# Fitting a minibinder to TerB

The surface this binder covers on TerB, a tellurite resistance protein from Alphaproteobacteria, is a largely nonpolar stretch of helices bordered by charged side chains and a polar loop. The 76-residue minibinder lays its first helix across it, while a loop and its second helix meet the border. None of these binders has been made or tested, and all structures and binding effects are predictions.

Target sequence: MSTISHQTALVYTMVIVSAADRNMTDSEILTIGEIVRTLPVFRDYDRDLLPTAAADCAAMLGQDEGLEAVLGLIQEALPERLRETAYALACDVAAADESLGQEELRLLEIIRHRLDINRLHAAAIEKGAAARYAHA

Starting binder: SDDDDDDDDEREREELEQLILMQLYVIAHLLNDPRLSPEKRERLKRKFEEAYERYRELAGEEAAEEALEEFEEILQ

In silico complex, binder last:
Amino acid sequence: MSTISHQTALVYTMVIVSAADRNMTDSEILTIGEIVRTLPVFRDYDRDLLPTAAADCAAMLGQDEGLEAVLGLIQEALPERLRETAYALACDVAAADESLGQEELRLLEIIRHRLDINRLHAAAIEKGAAARYAHA
Amino acid sequence: SDDDDDDDDEREREELEQLILMQLYVIAHLLNDPRLSPEKRERLKRKFEEAYERYRELAGEEAAEEALEEFEEILQ
Repeated sequence: MSTISHQTALVYTMVIVSAADRNMTDSEILTIGEIVRTLPVFRDYDRDLLPTAAADCAAMLGQDEGLEAVLGLIQEALPERLRETAYALACDVAAADESLGQEELRLLEIIRHRLDINRLHAAAIEKGAAARYAHA
Repeated sequence: SDDDDDDDDEREREELEQLILMQLYVIAHLLNDPRLSPEKRERLKRKFEEAYERYRELAGEEAAEEALEEFEEILQ
């Protein structure tokens, strides 16, 4: 029984990555904002909902077994065709910050498995994110 | 002169306000986690203070005071 929209599930995906090491950086919030503003899947999303959706996600993360609860909501809400989209957004948020921590890497691995992302596709998605956020 | 430039600037400011507000709500809820290490708690408190000041500069004193009441309720 789903309680969130697929757009909210994508927001949750980005928020858990940005919160993974308890160091939600300015680069990560700007990246989340650009994604919500520009991607077709968010075309009819009310951007005024973004702070509330993120707050709800963070509140759940603070509870016992909170990450598992959030991942369950994400997995239930995403149609199969958006699973790779969710992984790509998670990778973009993780790549937006120069200091990629072990908590973020571990979480990306968890997301990949929970969403049943094909390993070759995951590698391509990861490489794409690294390429887009490379520094000269 | 192009009136669209003024509308674009206000839209960009409002979008940045919303992102900083999102950041503040998330940090406030993360600070409520009793499992948070003292080191991470101090880092989050510092980040919250920096983000709140940015929000106040962009959204104004009245909006910032209203938001602060909500943050204080979260942080209790």

Each candidate mutates the working design, the best binder so far, and is compared with it.

## 1. L19R

Can arginine replace a leucine in the first helix? L19R ranks far worse. Binder Leu19 rests against target Leu30 and Gly33, whereas the arginine variant has no reliable binding pose. A long, charged side chain probably fits poorly where the helices approach so closely.

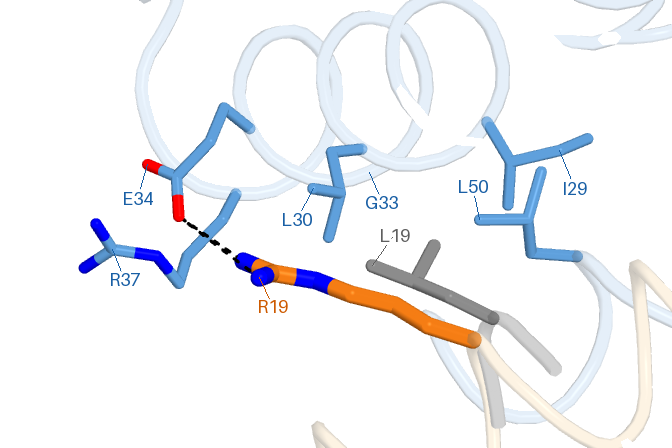
L19R near target Leu30 and Gly33, with the old side chain gray, the new one orange and target residues blue. These views use one predicted model apiece and draw its polar contacts as dashes; only those that persist from model to model count as bonds in the text.

## 2. K40F and R54F

What happens when two positive charges in the second helix become aromatic rings? K40F with R54F is predicted to destabilize the complex. Binder Lys40 and Arg54 form salt bridges with target Glu103 and Asp26, respectively. Phe40 keeps only the packing against target Arg22, and Phe54 finds no lasting partner. The lost charge pairs are a plausible cause, though their separate contributions are unknown.

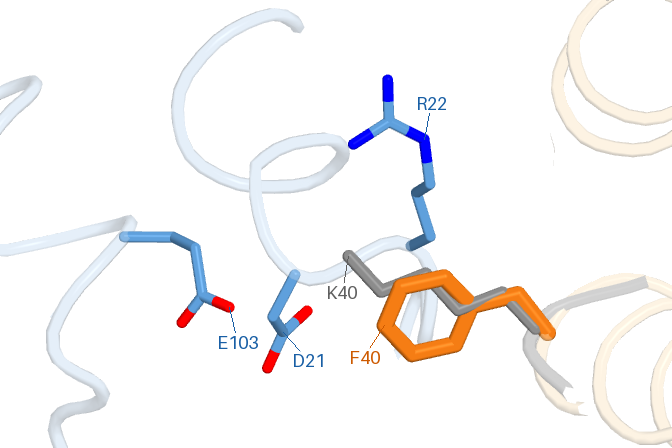
K40F beside target Asp21, Arg22 and Glu103.

## 3. M22V

How does valine compare with methionine at position 22? The M22V candidate ranks worse. Binder Met22 reaches among target Ile29, Ile32, Leu50, Pro51 and Ala54. With valine the binder sits differently, and this residue meets target Val15, Ile16, Ala54, Cys57, Ala58 and Leu61. The short, branched side chain apparently cannot fill the original hollow.

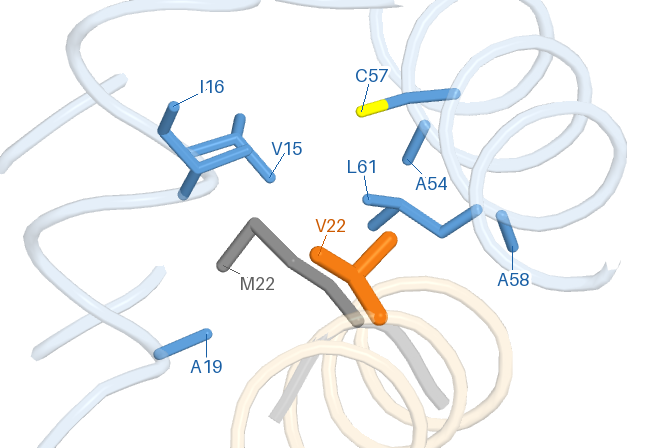
M22V near target Val15, Ile16, Ala54 and Leu61, with the old binder laid onto the new pose.

## 4. R43M

Does position 43 need its charge? R43M leaves the ranking about the same and is not kept. Methionine preserves the packing against target Asn23 but gives up arginine's hydrogen bond to the backbone of target Asp21. Binder Lys40 takes over that bond and releases target Glu103, so this polar border seems able to rearrange at little cost.

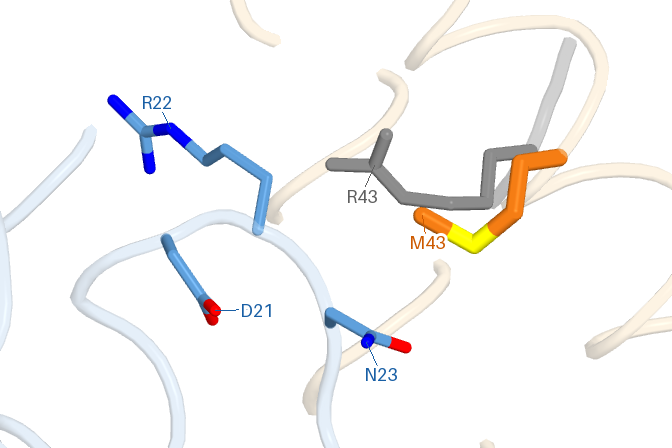
R43M beside target Asp21, Arg22 and Asn23.

## 5. Q23I

Can a nonpolar residue stand in for glutamine? Q23I is predicted to destabilize the complex greatly. Binder Gln23 hydrogen-bonds to target Asp26 and the backbone of target Met24, and lies against target Ile29. Isoleucine cannot make those bonds, which may be why no convincing pose emerges.

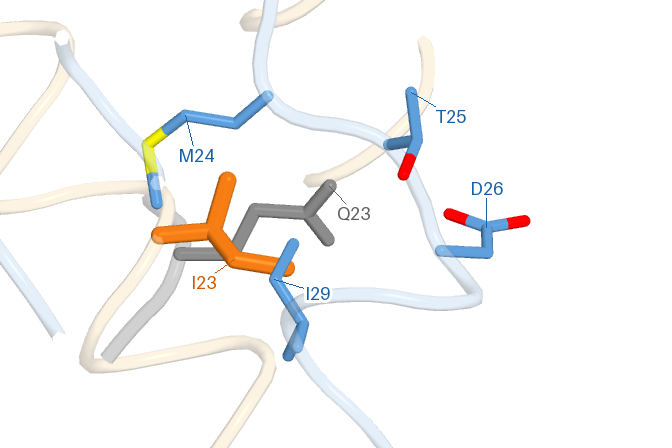
Q23I near target Met24, Asp26 and Ile29.

## 6. M22Q and L44D

What follows when two hydrophobic residues turn polar? Together, M22Q and L44D rank far worse. Binder Met22 normally fills the hollow around target Ile29 and Leu50, and binder Leu44 lies against target Arg22. The variant has no dependable pose. Burying either polar group could be costly, and this pair cannot tell us which matters more.

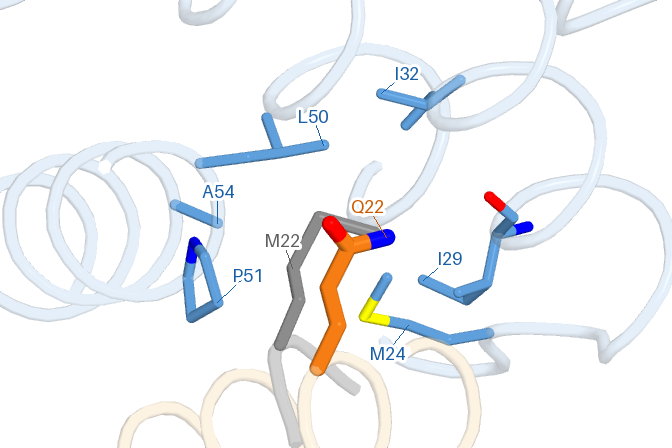
M22Q among target Ile29, Ile32, Leu50, Pro51 and Ala54.

## 7. L19H

How does histidine fare at position 19? It ranks far worse than leucine. His19 still touches target Gly33 but loses target Leu30, and binder Met22 slips away from target Ile32. A flat, polar ring seems a poor substitute for leucine in this close fit.

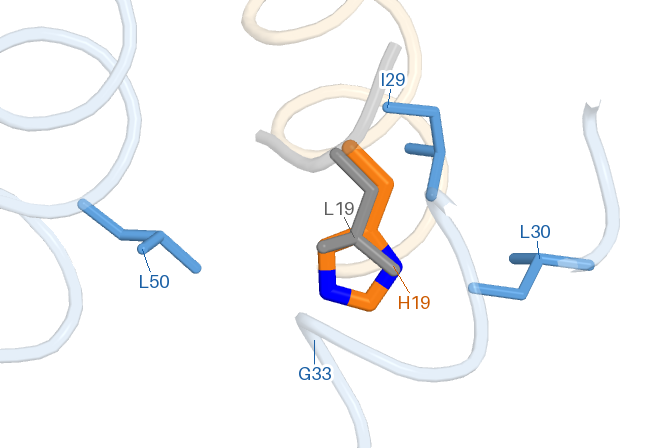
L19H near target Ile29, Leu30, Gly33 and Leu50.

## 8. E15Y

What does an aromatic ring do in place of glutamate? E15Y is predicted to stabilize the complex and joins the working design. Binder Glu15 forms salt bridges with target Arg37 and Arg47. Tyr15 instead packs against both arginines and target Gly33, and hydrogen-bonds to that glycine's backbone.

Binder Glu12 now pairs with target Arg37, and binder Gln18 bonds to the backbone of target Arg47, although binder Leu19 loses target Leu30. The gain probably comes from covering more surface while a neighbor supplies the charge pairing.

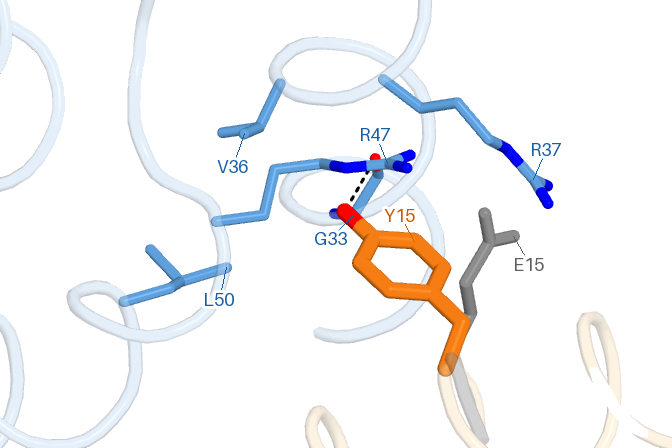
E15Y beside target Gly33, Arg37 and Arg47.

## 9. Q23K

Can lysine do the job of glutamine at position 23? With Q23K the ranking hardly moves, and glutamine stays. Lys23 trades the hydrogen bonds for a salt bridge with target Asp26 and still touches target Ile29. Binder Lys47 shifts from that aspartate to target Asn23. Given the isoleucine result, this position seems to need a polar tip, charged or neutral.

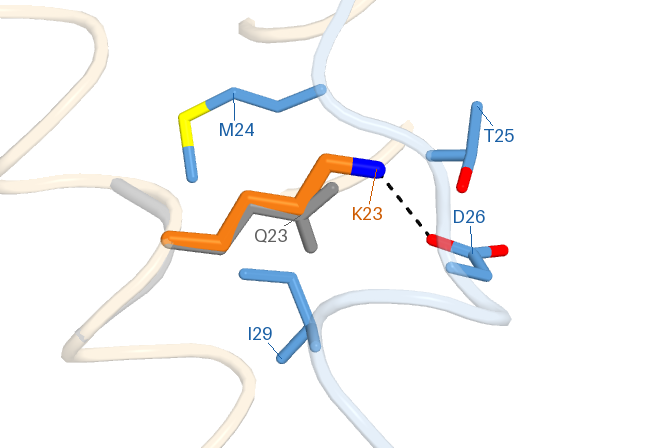
Q23K near target Met24, Asp26 and Ile29.

## 10. D2N

Does a charge near the binder's N-terminus matter? D2N makes no appreciable difference to the ranking and is set aside. Neither aspartate nor asparagine here is in sustained contact with the target.

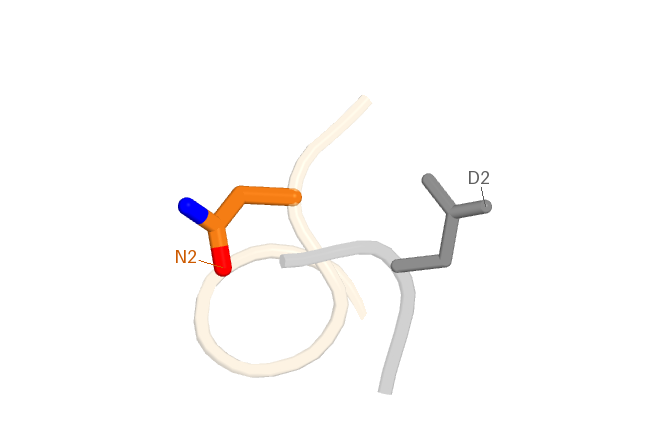
D2N, with the old binder laid onto the new pose and no target residue close enough to draw.

## 11. L44D

What does L44D do alone? The predicted complex is strongly destabilized. Binder Leu44 packs against target Arg22, and with aspartate no trustworthy pose is found. Although an acid might seem a natural partner for arginine, the need here is probably for nonpolar packing, perhaps within the binder too. This mutation could by itself account for candidate 6.

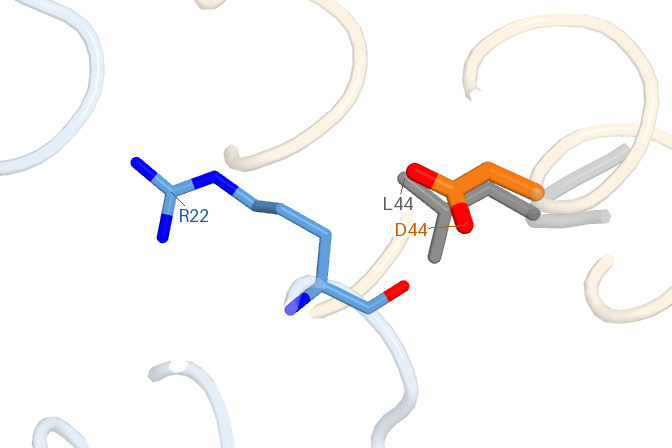
L44D near target Arg22, with the variant laid onto the earlier design's pose.

## 12. L19A

How does a smaller side chain suit position 19? L19A ranks far worse. Where leucine sits on target Gly33, alanine only grazes target Ile29. Binder Tyr15, Gln18 and Gln23 all lose their hydrogen bonds to the target backbone. Together with arginine and histidine, this suggests that leucine's size and nonpolar character both help seat the helix.

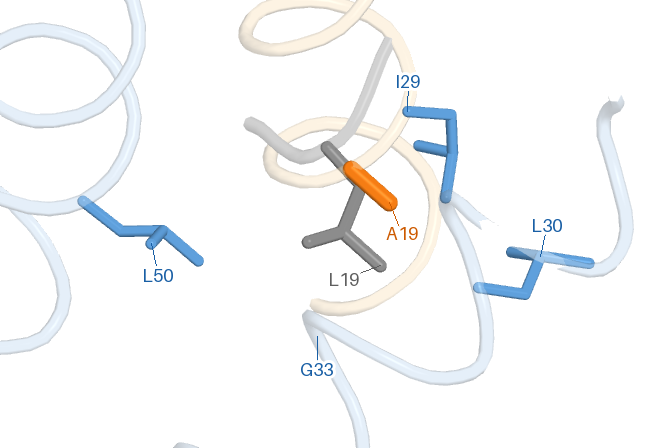
L19A near target Ile29, Leu30, Gly33 and Leu50.

## 13. M22A and H29Y

What if one residue shrinks while another grows? M22A with H29Y ranks far worse. The binder adopts another pose, with Ala22 on target Ala58 instead of in methionine's hollow. Tyr29 meets target Leu67, leaving histidine's place over target Ala55, Ala58 and Ala59. The shift recalls M22V, but either mutation could contribute.

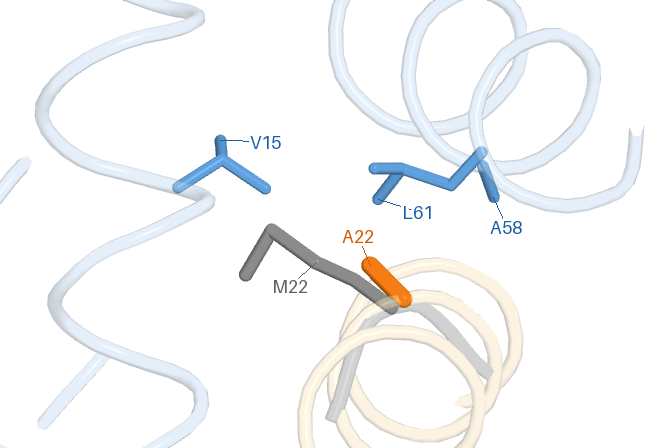
M22A near target Val15, Ala58 and Leu61, with the old binder laid onto the new pose.

## 14. Y15F and K40E

What comes of removing a hydroxyl and reversing a charge? Y15F and K40E together are predicted to destabilize the complex. Phe15 adds packing against target Val36 and Leu50 but cannot hydrogen-bond to target Gly33. Glu40 loses lysine's salt bridge with target Glu103 and merely brushes target Arg22. Binder Met22 and His29 also lose some packing, and the cost cannot be assigned to one mutation.

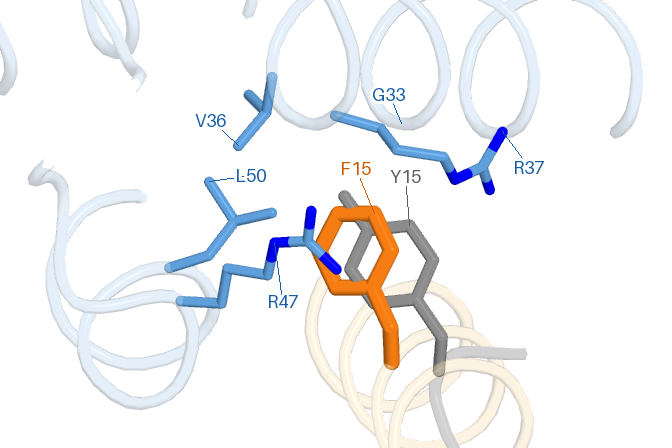
Y15F among target Gly33, Val36, Arg37, Arg47 and Leu50.

## 15. E12M and L16F

How does extra hydrophobic bulk early in the first helix fare? The combination of E12M and L16F ranks far worse. Phe16 packs against target Leu30, which leucine scarcely reaches, but Met12 offers nothing to replace glutamate's salt bridge with target Arg37. Binder Tyr15 and Gln18 both lose hold of target Arg47. The missing charge, the larger ring or both may unsettle this end of the helix.

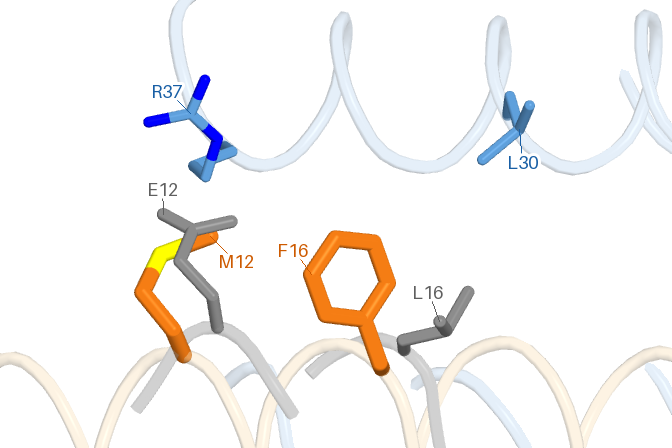
L16F and E12M near target Leu30 and Arg37.

## 16. Y25L and F71L

What happens when two aromatic residues become leucines? Y25L with F71L ranks better, and both enter the working design. In the preceding design, binder Tyr25 packs against target Ala55, while Leu25 engages target Pro51 as well. Position 71, in the third helix, has no steady contact with the target in either form. A closer fit at position 25 is the visible explanation, but an effect of Leu71 on the binder's fold cannot be excluded.

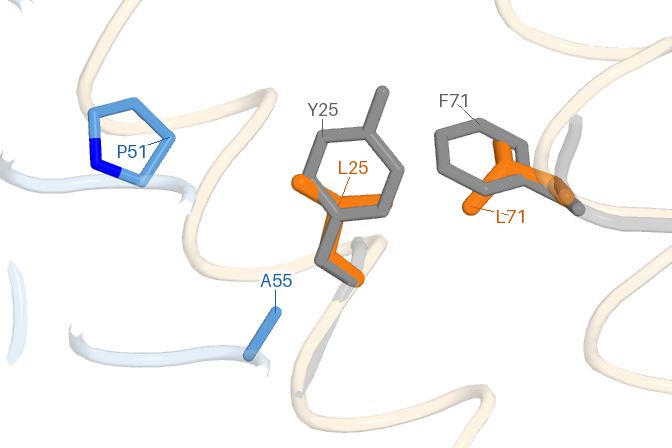
Y25L and F71L, with target Pro51 and Ala55 drawn.

## 17. Y15F and L25V

What is the effect of trimming positions 15 and 25 together? Y15F with L25V is predicted to destabilize the complex substantially. Phe15 again reaches target Val36 and Leu50 while losing the hydrogen bond to target Gly33. Val25 keeps target Ala55 but loses target Pro51, as does binder Met22. Shorter reach and the missing hydroxyl may both matter, since neither mutation is tried alone.

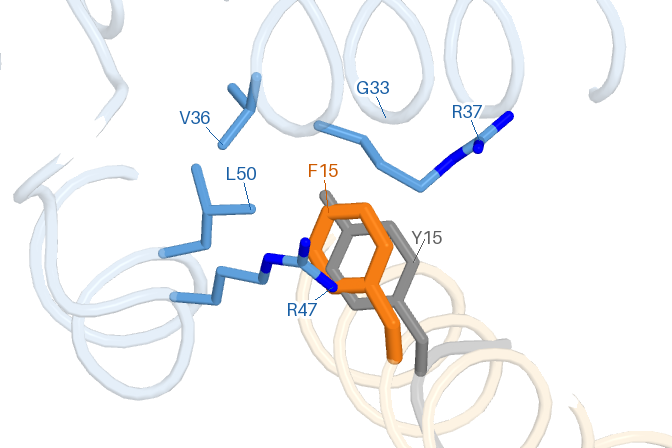
Y15F beside target Gly33, Val36, Arg37, Arg47 and Leu50.

## The resulting design

Candidate 16 is the best overall, carrying E15Y, Y25L and F71L. It ranks far better than the starting binder, and its interface is predicted with confidence.

Final binder: SDDDDDDDDEREREYLEQLILMQLLVIAHLLNDPRLSPEKRERLKRKFEEAYERYRELAGEEAAEEALEELEEILQ

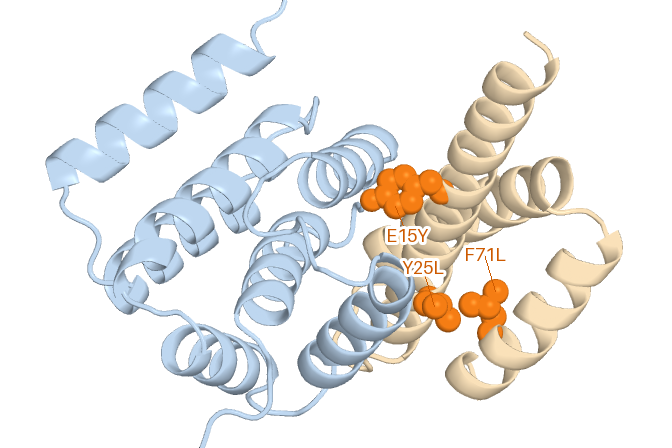
The final complex, with the target pale blue, the binder pale orange and side chains that differ from the start as orange spheres.

## What this target wants

The predictions favor a first helix with well-fitted nonpolar side chains: Leu19 against target Gly33, a long Met22 in the hollow by target Ile29 and Leu50, and Leu25 over target Pro51 and Ala55. Binder Val26, His29 and Leu30 extend that surface, though none is varied alone.

At one end, they favor binder Tyr15 against target Arg37 and Arg47, with Glu12 nearby to pair with Arg37. Along the polar border, they favor glutamine or lysine at binder position 23, facing target Asp26, and a nonpolar Leu44 against target Arg22. Binder Lys40, Lys47 and Arg54 complement the target's acidic residues, while position 43 tolerates methionine.

The changes to avoid, by these predictions, are charged, polar or tiny residues at position 19, a shortened side chain at 22, a purely nonpolar one at 23 and an acid at 44. Added hydrophobic contact deserves caution when it comes with the loss of a hydrogen bond or salt bridge.